Interviewer: What is the target?

Designer: It is Rpo6, a subunit of the archaeal DNA-directed RNA polymerase; the chain used here may be only one domain of it. The binder is an antibody Fv, a VH paired with a VL. Both the structures and the effects discussed here are a model's predictions, plausible but not tested by experiment.

Interviewer: Then here are the sequences. Residues are counted straight along each chain, not by an antibody numbering scheme.

Target sequence: MSRTLKRYDKYIEAEKKIKIGSIFITRYERSRIIGARALQLAFQASPFIEIPQGVNDPLEIATYELENKMLPITIRRHLPNGTSQDVPVKWLINENY

Starting VH and VL: VH: QVQLVQSGAEVKKPGSSVKVSCKASGGSFSKSYISWVRQAPGQGLEWMGWIIPIRGTTNYAQKFQGRVIITADESSNTAYMELNSLKSEDTAVYYCAKIDLRIVIDDDGIDLEYFDIWGQGTMVTVSS VL: DIVLTQTPLSLPVSLGDQASISCRSSQSVVTDNLLNQLHWYLQKPGQSPKLLIYKVSKRASGVPDRFSGSGSGTDFTLKISRVEAEDLGVYFCSQLQRGYRLTFGAGTKLELK

Predicted structure:
């Protein structure tokens, strides 16, 4: 064991919190998050990040916000029996970087 | 549970300024819209503006542009509303409120749920 | 800016009555389910406003089903099917506008005859 295992390993912490579904953000969830945030930005919501020069497209801004973990968004996941969990996006691992 | 707790009542003279605080506990502060709304006695609700603390971005109602300054301190989870050049018609209860559109993503689609939490209000009396 | 006009400004009722409150917007409210940000609040004496109905017709958590909201375009209505003593107070319609700006109607005082 070369280095002490980090007790806050984001995978371990995500497994403790997330009761429904994967600890990873799914491709469908990612697309829906970006689309929903882009809609908010088109509704003239303020970005949570400093916008890079030359970027005006709401989809591009939303993607950058998601990749920098700046979005305070909650995903509602369901089991077939109707049980649900509200999962903050910040708990999820983004496998796409 | 998220709570917003405001500073106590104030009595002010015309021409002076007031600064009301709003402390958030039990929830997110930095990436929230913290709005200020006032209500003169026996009158309706009047939106003054908001701040997003993480970037310090503000938006003011036209009526208050130039007289209101909304600020935030992330380290203390506290927003402030300062109203300058007070007049007797500024006598009101001043509320802070966290008002946001919460994105809900479901198997069937996307929803924008309206979400609000209000502070208890701060009475500001302006008298000569 | 958008102006919300409420009628009536005062609504005297007896307990058990039906009550209806109107809110008219100076500009058409988008009817898209995502953008229809027209809301109703109840404020009781000495209290902060409390959300009753959001997005035209959706009841907030804990709000009894005797409260209903409806409308589209510029005309919106809050109805109370059977008024109870706890329903007395001032009702405000509100719109969350683009840029997250808020507008409120002048209010309707629901009071006993």
């Amino acid at each position: 064991m070369s280095r002490t295992l980090k007790r806050y390993d984001k995978y371990i912490e995500a497994e403790k919190k997330i009761k429904i579904g994967s600890i990873f953000i799914t491709r469908y969830e990612r697309s829906r998050i970006i689309g929903a945030r882009a809609l908010q930005l088109a509704f003239q919501a303020s970005p949570f990040i400093e916008i890079p020069q030359g970027v005006n497209d709401p989809l591009e801004i939303a993607t950058y916000e998601l990749e920098n973990k700046m979005l305070p968004i909650t995903i509602r996941r369901h089991l077939p029996n109707g049980t649900s969990q509200d999962v903050p996006v910040k708990w999820l691992i983004n496998e796409n970087y | 549970q998220v709570q917003l707790v405001q500073s106590g009542a104030e009595v002010k003279k015309p021409g002076s300024s007031v600064k009301v605080s709003c402390k958030a506990s039990g929830g997110s502060f930095s990436k929230s819209y913290i709005s200020w709304v006032r209500q003169a006695p026996g009158q309706g609700l009047e939106w003054m503006g908001w701040i997003i603390p993480i970037r310090g971005t503000t938006n003011y109602a036209q009526k208050f542009q130039g007289r209101v300054i909304i600020t935030a301190d992330e380290s203390s989870n506290t927003a402030y509303m300062e109203l300058n050049s007070l007049k007797s018609e500024d006598t009101a209860v001043y509320y802070c409120a966290k008002i946001d559109l919460r994105i809900v993503i479901d198997d069937d689609g996307i929803d924008l749920e309206y979400f609000d939490i209000w502070g208890q209000g701060t009475m500001v009396t302006v008298s000569s | 800016d958008i102006v919300l006009t409420q009628t009536p400004l005062s609504l005297p009722v007896s307990l058990g009555d039906q009550a209806s409150i109107s809110c008219r917007s100076s500009q058409s409210v988008v009817t898209d389910n995502l953008l229809n940000q027209l809301h109703w609040y109840l404020q009781k004496p000495g209290q902060s406003p409390k959300l009753l109905i959001y997005k035209v017709s959706k009841r907030a958590s804990g709000v009894p089903d005797r409260f209903s909201g409806s409308g589209s375009g510029t005309d919106f209505t809050l109805k109370i099917s059977r008024v109870e003593a706890e329903d007395l107070g001032v009702y405000f319609c509100s719109q969350l506008q683009r840029g997250y700006r808020l507008t409120f109607g002048a209010g309707t005082k629901l009071e006993l005859k």

Interviewer: What does the binding site look like?

Designer: It combines a helical face, a loop and a strand of the target. The helical part offers Arg32, Ile33, Ala36, Leu39, Gln40 and Phe43. The loop after it carries Phe48, with Met70 close to the same part of the binder. The strand runs through Ile73, Thr74, Ile75, Arg76 and His78. So the surface is largely apolar, with a few charged and polar groups. In the starting model, the third VH loop covers the helix and strand, the first two VH loops cover Phe48 and Met70, and VL sits around Phe43 and Ala45.

Interviewer: The first trial makes two replacements in the third VH loop: isoleucine 110 to phenylalanine and leucine 112 to tryptophan. What do the old residues touch?

Designer: VH Ile110 rests on target Arg32 and Ala36, and VH Leu112 on target Gln40. The pair brings a predicted gain, so both replacements enter the template. Phe110 now meets Ala36 and Leu39, and Trp112 meets Leu39 and Gln40. The new cover over apolar Leu39 may help, but this trial can't divide the credit.

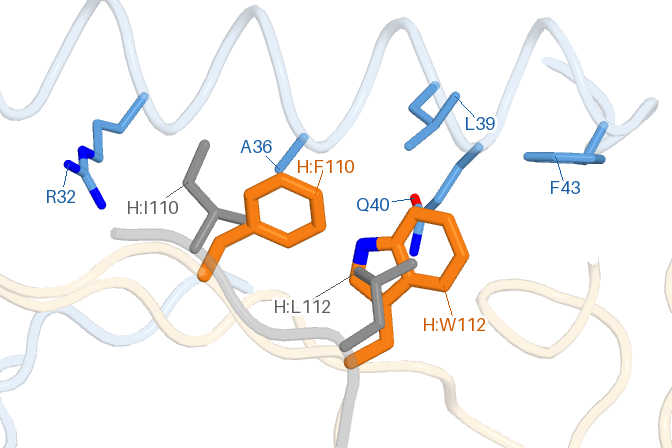
VH isoleucine 110 to phenylalanine and leucine 112 to tryptophan, with old side chains in gray, new ones in orange, and target Arg32, Ala36, Leu39, Gln40 and Phe43 in blue. In every panel, a dashed line is a polar contact in that particular model; the discussion ignores those that don't recur across predictions.

Interviewer: Next come VH isoleucine 105 to leucine and VL tyrosine 100 to valine. Where do those two sit?

Designer: VH Ile105 lies along the strand, against target Glu29, Arg32, Ile33 and Ile75, and its backbone pairs with the backbones of Thr74 and Arg76. VL Tyr100 packs against target Ala45. The double replacement is inferior by the score, and the template stays as it is. Leu105 keeps most of its contacts, while Val100 has no lasting one. The smaller valine probably falls short of the target, though the leucine may share the blame.

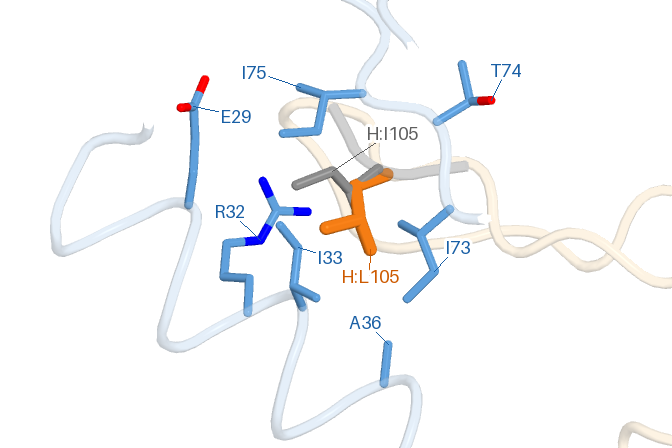
VH isoleucine 105 to leucine, beside target Glu29, Arg32, Ile33, Ala36, Ile73, Thr74 and Ile75.

Interviewer: The next trial pairs VH isoleucine 52 to leucine with VH arginine 102 to asparagine.

Designer: VH Ile52 packs on target Phe48, and VH Arg102 only grazes Pro72. Predicted binding is stronger, and both replacements join the template. Leu52 still covers Phe48, now joined there by VH Lys31 and Ile54, while Asn102 has no steady contact. Leucine keeps the apolar match to Phe48, but the contacts don't show which replacement matters more.

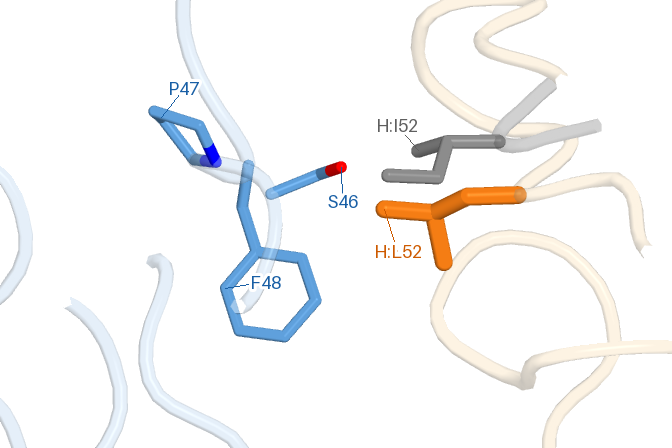
VH isoleucine 52 to leucine, near target Ser46, Pro47 and Phe48.

Interviewer: Now a single replacement at a position already changed: VH phenylalanine 110 back to isoleucine.

Designer: In the template, Phe110 touches target Ala36 and Leu39. Taking it away is predicted to be helpful, and since nothing else changes, the effect belongs to this position. Isoleucine returns to the template, with Trp112 kept beside it. Ile110 gives up Leu39 and holds only Ala36. Around it, though, VH Val104 reaches Thr74, Asp106 packs on His78, and the backbone of Gly109 hydrogen-bonds to Arg32. Perhaps the smaller side chain lets the loop settle better.

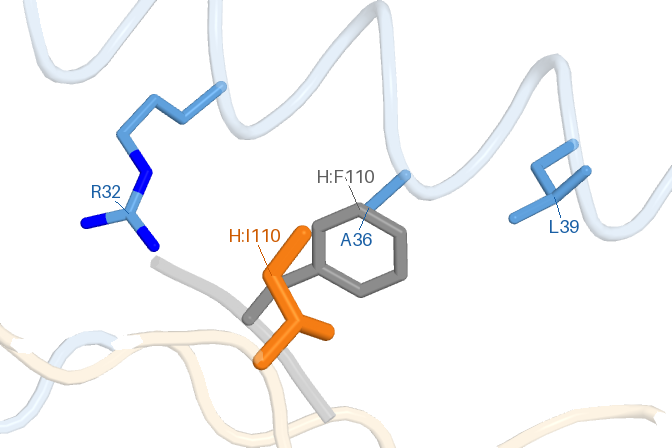
VH phenylalanine 110 to isoleucine, with target Arg32, Ala36 and Leu39.

Interviewer: Another single replacement follows: VH tryptophan 112 to arginine. That puts a charge where an aromatic ring was.

Designer: The ring packs on target Ala36 and Leu39. The score is essentially level, so the template keeps tryptophan. Arg112 merely brushes Ala36, Leu39 and Gln40. Weaker contact without a predicted penalty suggests this spot carries little of the interface.

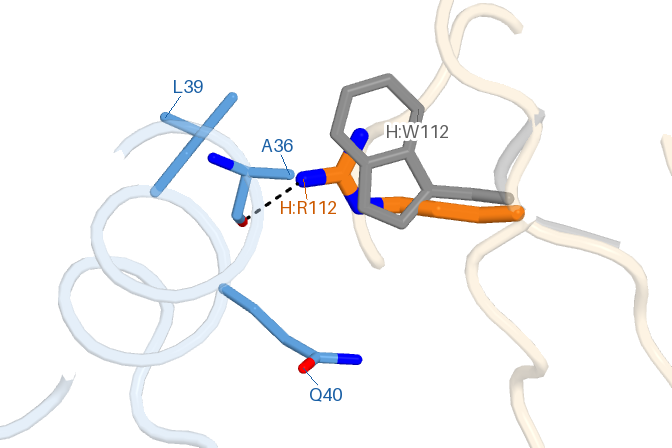
VH tryptophan 112 to arginine, near target Ala36, Leu39 and Gln40.

Interviewer: Then VH isoleucine 105 to histidine, together with VH glycine 109 to glutamate.

Designer: VH Ile105 now packs on target Arg32, Ile33, Ile73 and Ile75, with the same backbone pairing to the strand. The backbone of VH Gly109 bonds to Arg32. The result is a large predicted loss, and neither replacement is kept. His105 keeps the backbone pairing but drops Ile33 and Ile73, and Glu109 scarcely meets Arg32. A more polar ring probably suits those isoleucines poorly, although the glutamate could be as much at fault.

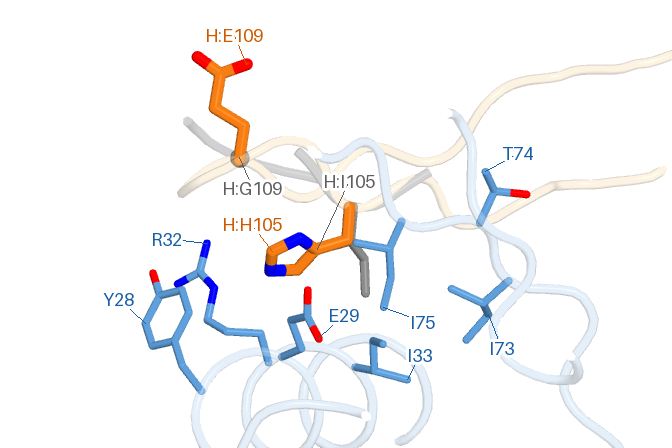
VH isoleucine 105 to histidine and glycine 109 to glutamate, with target Tyr28, Glu29, Arg32, Ile33, Ile73, Thr74 and Ile75.

Interviewer: VH position 112 comes up again, as tryptophan to leucine, along with VL asparagine 33 to aspartate.

Designer: VH Trp112 lies on target Ala36 and Leu39; VL Asn33 has no steady target contact. The pair is predicted to be harmless, with no clear change either way, and the template stands. Leu112 only skims Gln40, and Asp33 touches nothing steadily. Position 112 again appears tolerant, unless the two effects cancel.

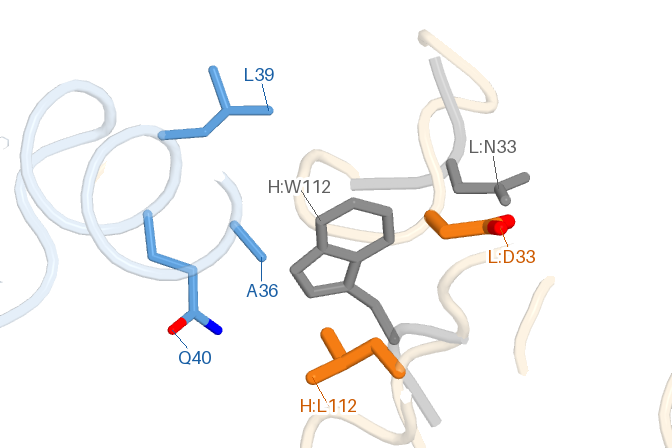
VH tryptophan 112 to leucine and VL asparagine 33 to aspartate, shown with target Ala36, Leu39 and Gln40.

Interviewer: What about VH lysine 31 to asparagine with VH leucine 101 to tyrosine?

Designer: VH Lys31 packs on target Phe48 and Met70, and its side chain hydrogen-bonds to the backbone of Met70. VH Leu101 just grazes Gln40. By the score this trial is a tie, and the template is unchanged. Asn31 keeps Phe48 and picks up Pro72 but loses Met70, while Tyr101 finds no steady partner. The contacts don't explain why losing the hydrogen bond costs nothing visible.

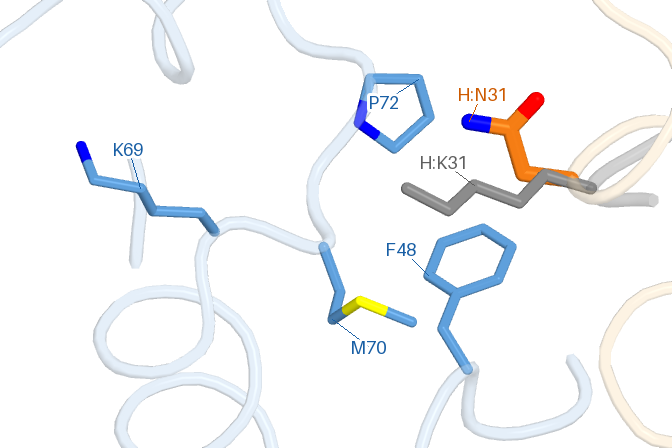
VH lysine 31 to asparagine, near target Phe48, Lys69, Met70 and Pro72.

Interviewer: VH isoleucine 105 to aspartate is next, combined with VL glycine 99 to tryptophan. Arg32 is nearby, so could an acid find a partner?

Designer: VH Ile105 sits among target Arg32, Ile33, Ile73 and Ile75, and the backbone of VL Gly99 pairs with that of Phe43. The acid does find its partner, yet predicted binding is far weaker and the template holds. Asp105 forms a salt bridge with Arg32 but leaves Ile33 and Ile73. Trp99 keeps the backbone bond and adds Gln44. One reading is that the salt bridge can't repay the cost of a charge among isoleucines, with the tryptophan's share unknown.

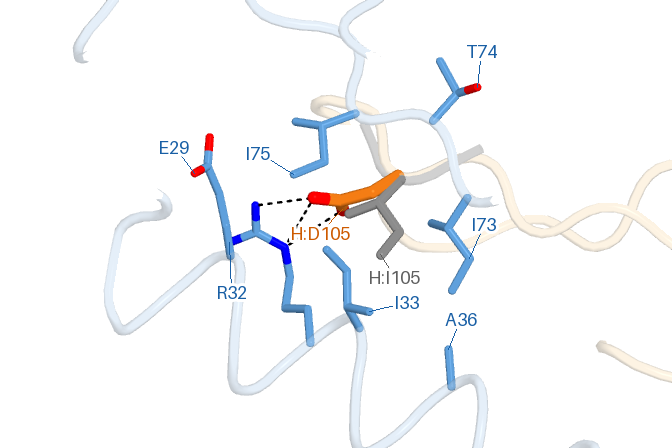
VH isoleucine 105 to aspartate, with target Glu29, Arg32, Ile33, Ala36, Ile73, Thr74 and Ile75.

Interviewer: Back to VH position 110, this time isoleucine to tryptophan, with VH aspartate 111 to glutamine.

Designer: VH Ile110 packs on target Ala36, and VH Asp111 lightly touches Arg76. The trial gives a predicted loss, so the template keeps both old residues. Trp110 gains Leu39, but VH Asp106 loses His78 and Val104 loses Thr74. As with phenylalanine, a bulky ring here may disturb the rest of the loop, though Gln111 changes at the same time.

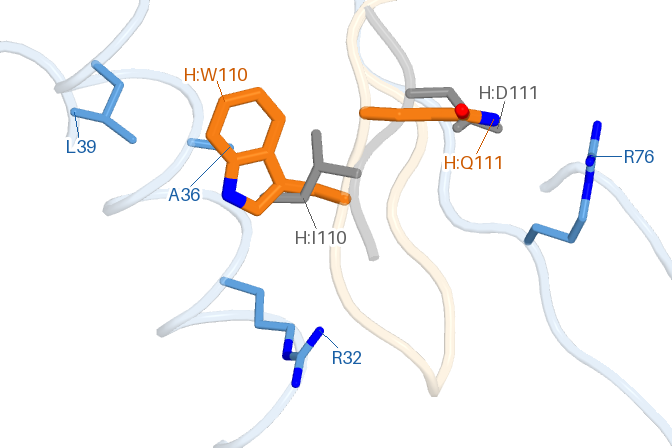
VH isoleucine 110 to tryptophan and aspartate 111 to glutamine, beside target Arg32, Ala36, Leu39 and Arg76.

Interviewer: Consider VH aspartate 108 to threonine and VL glycine 99 to serine, both modest in size.

Designer: VH Asp108 barely reaches target Arg32, and VL Gly99 makes its backbone pairing with Phe43. Even so, they are predicted to be very harmful together, and the template is untouched. Ser99 loses the pairing and only brushes Phe43, Gln44 and Ala45; Thr108 still just grazes Arg32. The lost backbone bond is a likely contributor, but Asp108 also gives up a negative charge near an arginine.

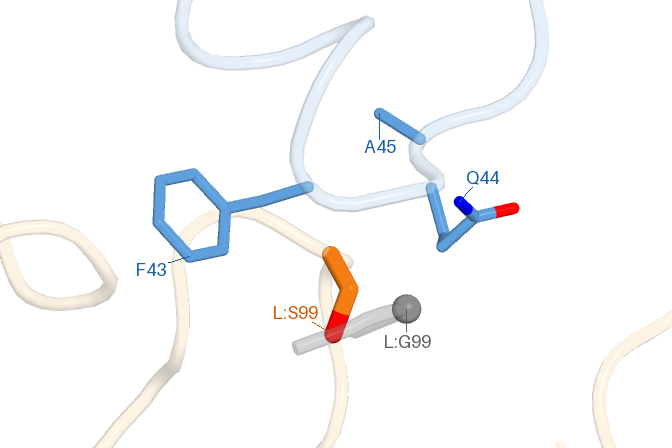
VL glycine 99 to serine, with target Phe43, Gln44 and Ala45.

Interviewer: The next pair is VH isoleucine 103 to leucine and VL arginine 98 to histidine.

Designer: VH Ile103 packs on target Gln40 and Ile73 and pairs through its backbone with Thr74. VL Arg98 covers Phe43 and Gln44, and its side chain hydrogen-bonds to the backbone of Ala42. The pair is far inferior by the score and is dropped. Leu103 keeps Ile73 and the backbone bond, exchanging Gln40 for Ala36. His98 retains only Phe43. The shorter histidine probably can't replace arginine's reach, but the leucine isn't cleared.

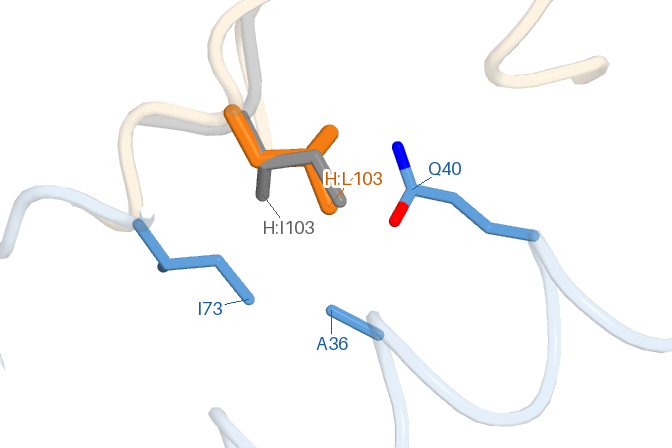
VH isoleucine 103 to leucine, near target Ala36, Gln40 and Ile73.

Interviewer: Now two neighbours along the strand change at once: VH isoleucine 103 to tyrosine and VH isoleucine 105 to threonine.

Designer: VH Ile103 holds target Gln40 and Ile73, and VH Ile105 holds Arg32, Ile33, Ile73 and Ile75; both also pair with the strand through their backbones. The outcome is another large predicted loss, and the template keeps both isoleucines. Tyr103 gains a side-chain hydrogen bond to the backbone of Ile33, but Thr105 is left with Ile75 and a single backbone partner, Arg76. Threonine, smaller and more polar, likely fills the apolar site poorly.

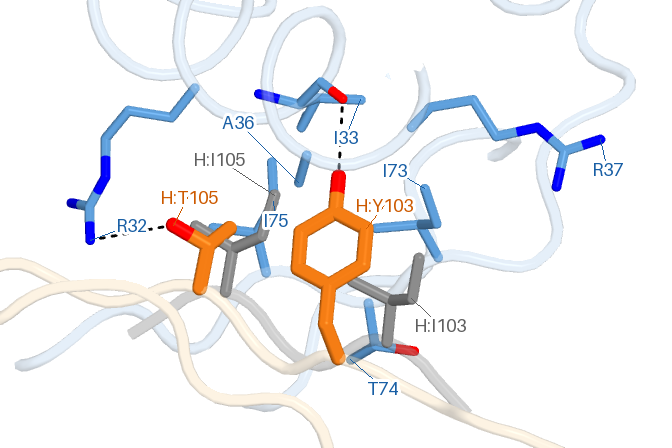
VH isoleucine 103 to tyrosine and isoleucine 105 to threonine, with target Arg32, Ile33, Ala36, Arg37, Ile73, Thr74 and Ile75.

Interviewer: VL tyrosine 100 to methionine comes with VH asparagine 102 to aspartate.

Designer: VL Tyr100 hydrogen-bonds to target Gln40 and packs on Ala45, while VH Asn102 has no steady contact. Predicted binding is much weaker, so neither replacement is carried forward. Met100 keeps Ala45 but not the hydrogen bond, and Asp102 merely grazes Pro72. Methionine lacks tyrosine's hydroxyl, which may explain part of the loss; the new charge at 102 may add to it.

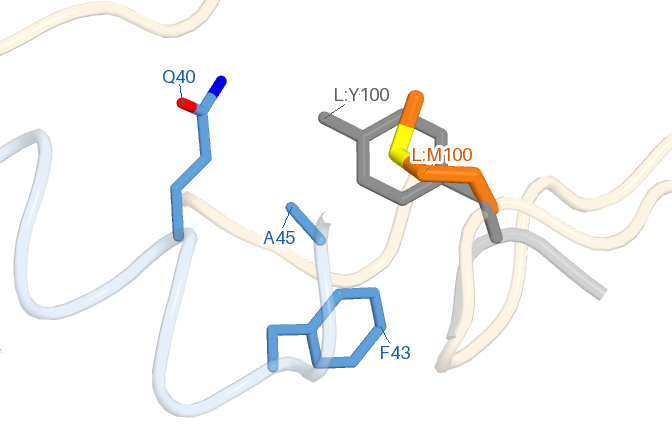
VL tyrosine 100 to methionine, near target Gln40, Phe43 and Ala45.

Interviewer: And VH isoleucine 54 to methionine with VH aspartate 106 to tryptophan?

Designer: VH Ile54 packs on target Phe48 and Met70. VH Asp106 forms a salt bridge with Arg76, hydrogen-bonds to His78, and bonds to Arg32 through its backbone. Replacing both is a predicted loss, and the template stays put. Met54 keeps its two contacts. Trp106 keeps the backbone bond and still lies on Arg76, but it has no charge to offer and loses His78. That makes it the likelier cause, though not a proven one.

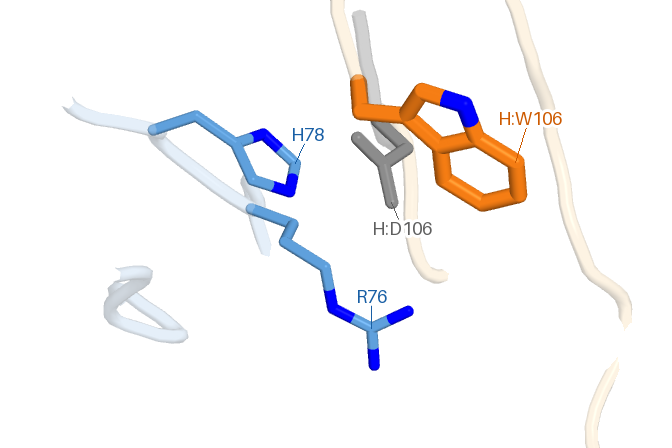
VH aspartate 106 to tryptophan, with target Arg76 and His78.

Interviewer: Next, VH leucine 52 to glutamate and VH glycine 109 to isoleucine.

Designer: VH Leu52 packs on target Ser46 and Phe48, and the backbone of VH Gly109 bonds to Arg32. This trial is predicted to be severely harmful, and the template remains. The model places neither new residue with confidence, so there are no new contacts to interpret. A charged glutamate is a poor match for apolar Phe48, but the isoleucine may contribute too.

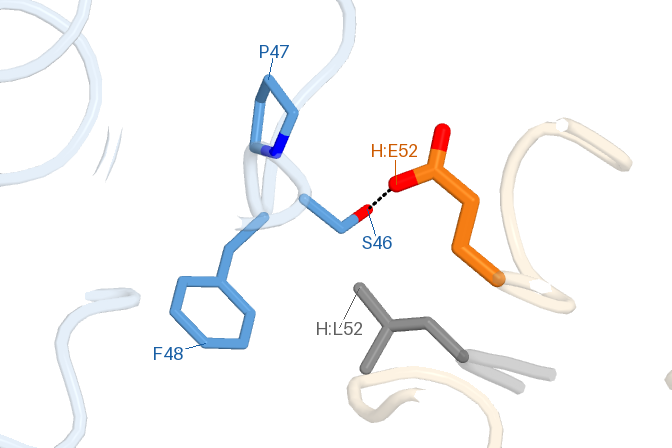
VH leucine 52 to glutamate, near target Ser46, Pro47 and Phe48.

Interviewer: Which design is the overall best, then?

Designer: It is the template as it stands after VH phenylalanine 110 returns to isoleucine. Compared with the start, VH carries leucine 52, asparagine 102 and tryptophan 112, and VL is unchanged. It is far superior to the start by the score, and its interface is modelled with confidence.

Final VH and VL: VH: QVQLVQSGAEVKKPGSSVKVSCKASGGSFSKSYISWVRQAPGQGLEWMGWILPIRGTTNYAQKFQGRVIITADESSNTAYMELNSLKSEDTAVYYCAKIDLNIVIDDDGIDWEYFDIWGQGTMVTVSS VL: DIVLTQTPLSLPVSLGDQASISCRSSQSVVTDNLLNQLHWYLQKPGQSPKLLIYKVSKRASGVPDRFSGSGSGTDFTLKISRVEAEDLGVYFCSQLQRGYRLTFGAGTKLELK

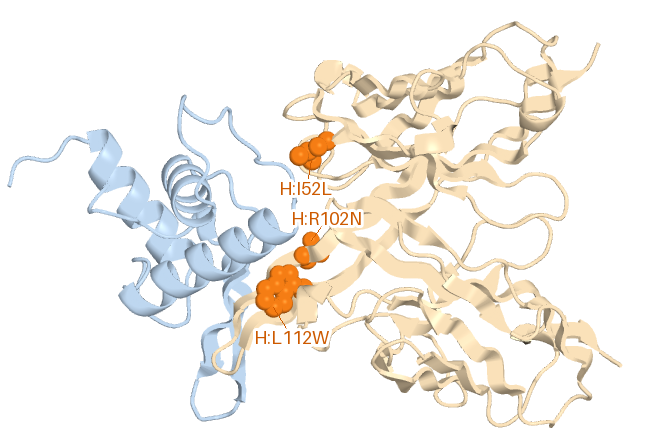
The whole final complex, with the target in pale blue, the binder in pale orange, and the side chains that differ from the start as orange spheres.

Interviewer: What does this target want from a binder?

Designer: The predictions favor an apolar core with polar contacts at its edges. VH position 105 is central: keep isoleucine against target Ile33, Ile73 and Ile75. Leucine, histidine, aspartate and threonine all appear in losing trials, each with a partner change, and even a salt bridge to Arg32 doesn't rescue the aspartate. Isoleucine is also the safer choice at VH 103, with the same caution about paired changes.

At VH 110, a compact isoleucine beside Ala36 is favored. The phenylalanine comparison is clean, and the tryptophan trial agrees. VH 112 is more forgiving: arginine scores level with tryptophan, and so does leucine in a paired trial, so the benefit of tryptophan there is unsettled.

Facing target Phe48, VH 52 favors an apolar side chain such as leucine, and a charge is best avoided. An acid at VH 106 suits Arg76 and His78. Glycine at VH 109 also looks worth keeping, since both substitutes appear in heavy losses, though never alone.

On VL, the predictions favor arginine 98 for the Ala42 backbone and Phe43, glycine 99 for backbone pairing with Phe43, and tyrosine 100 for Gln40 and Ala45. Each of those also rests on paired trials, so testing them singly would be the natural way to firm up the advice.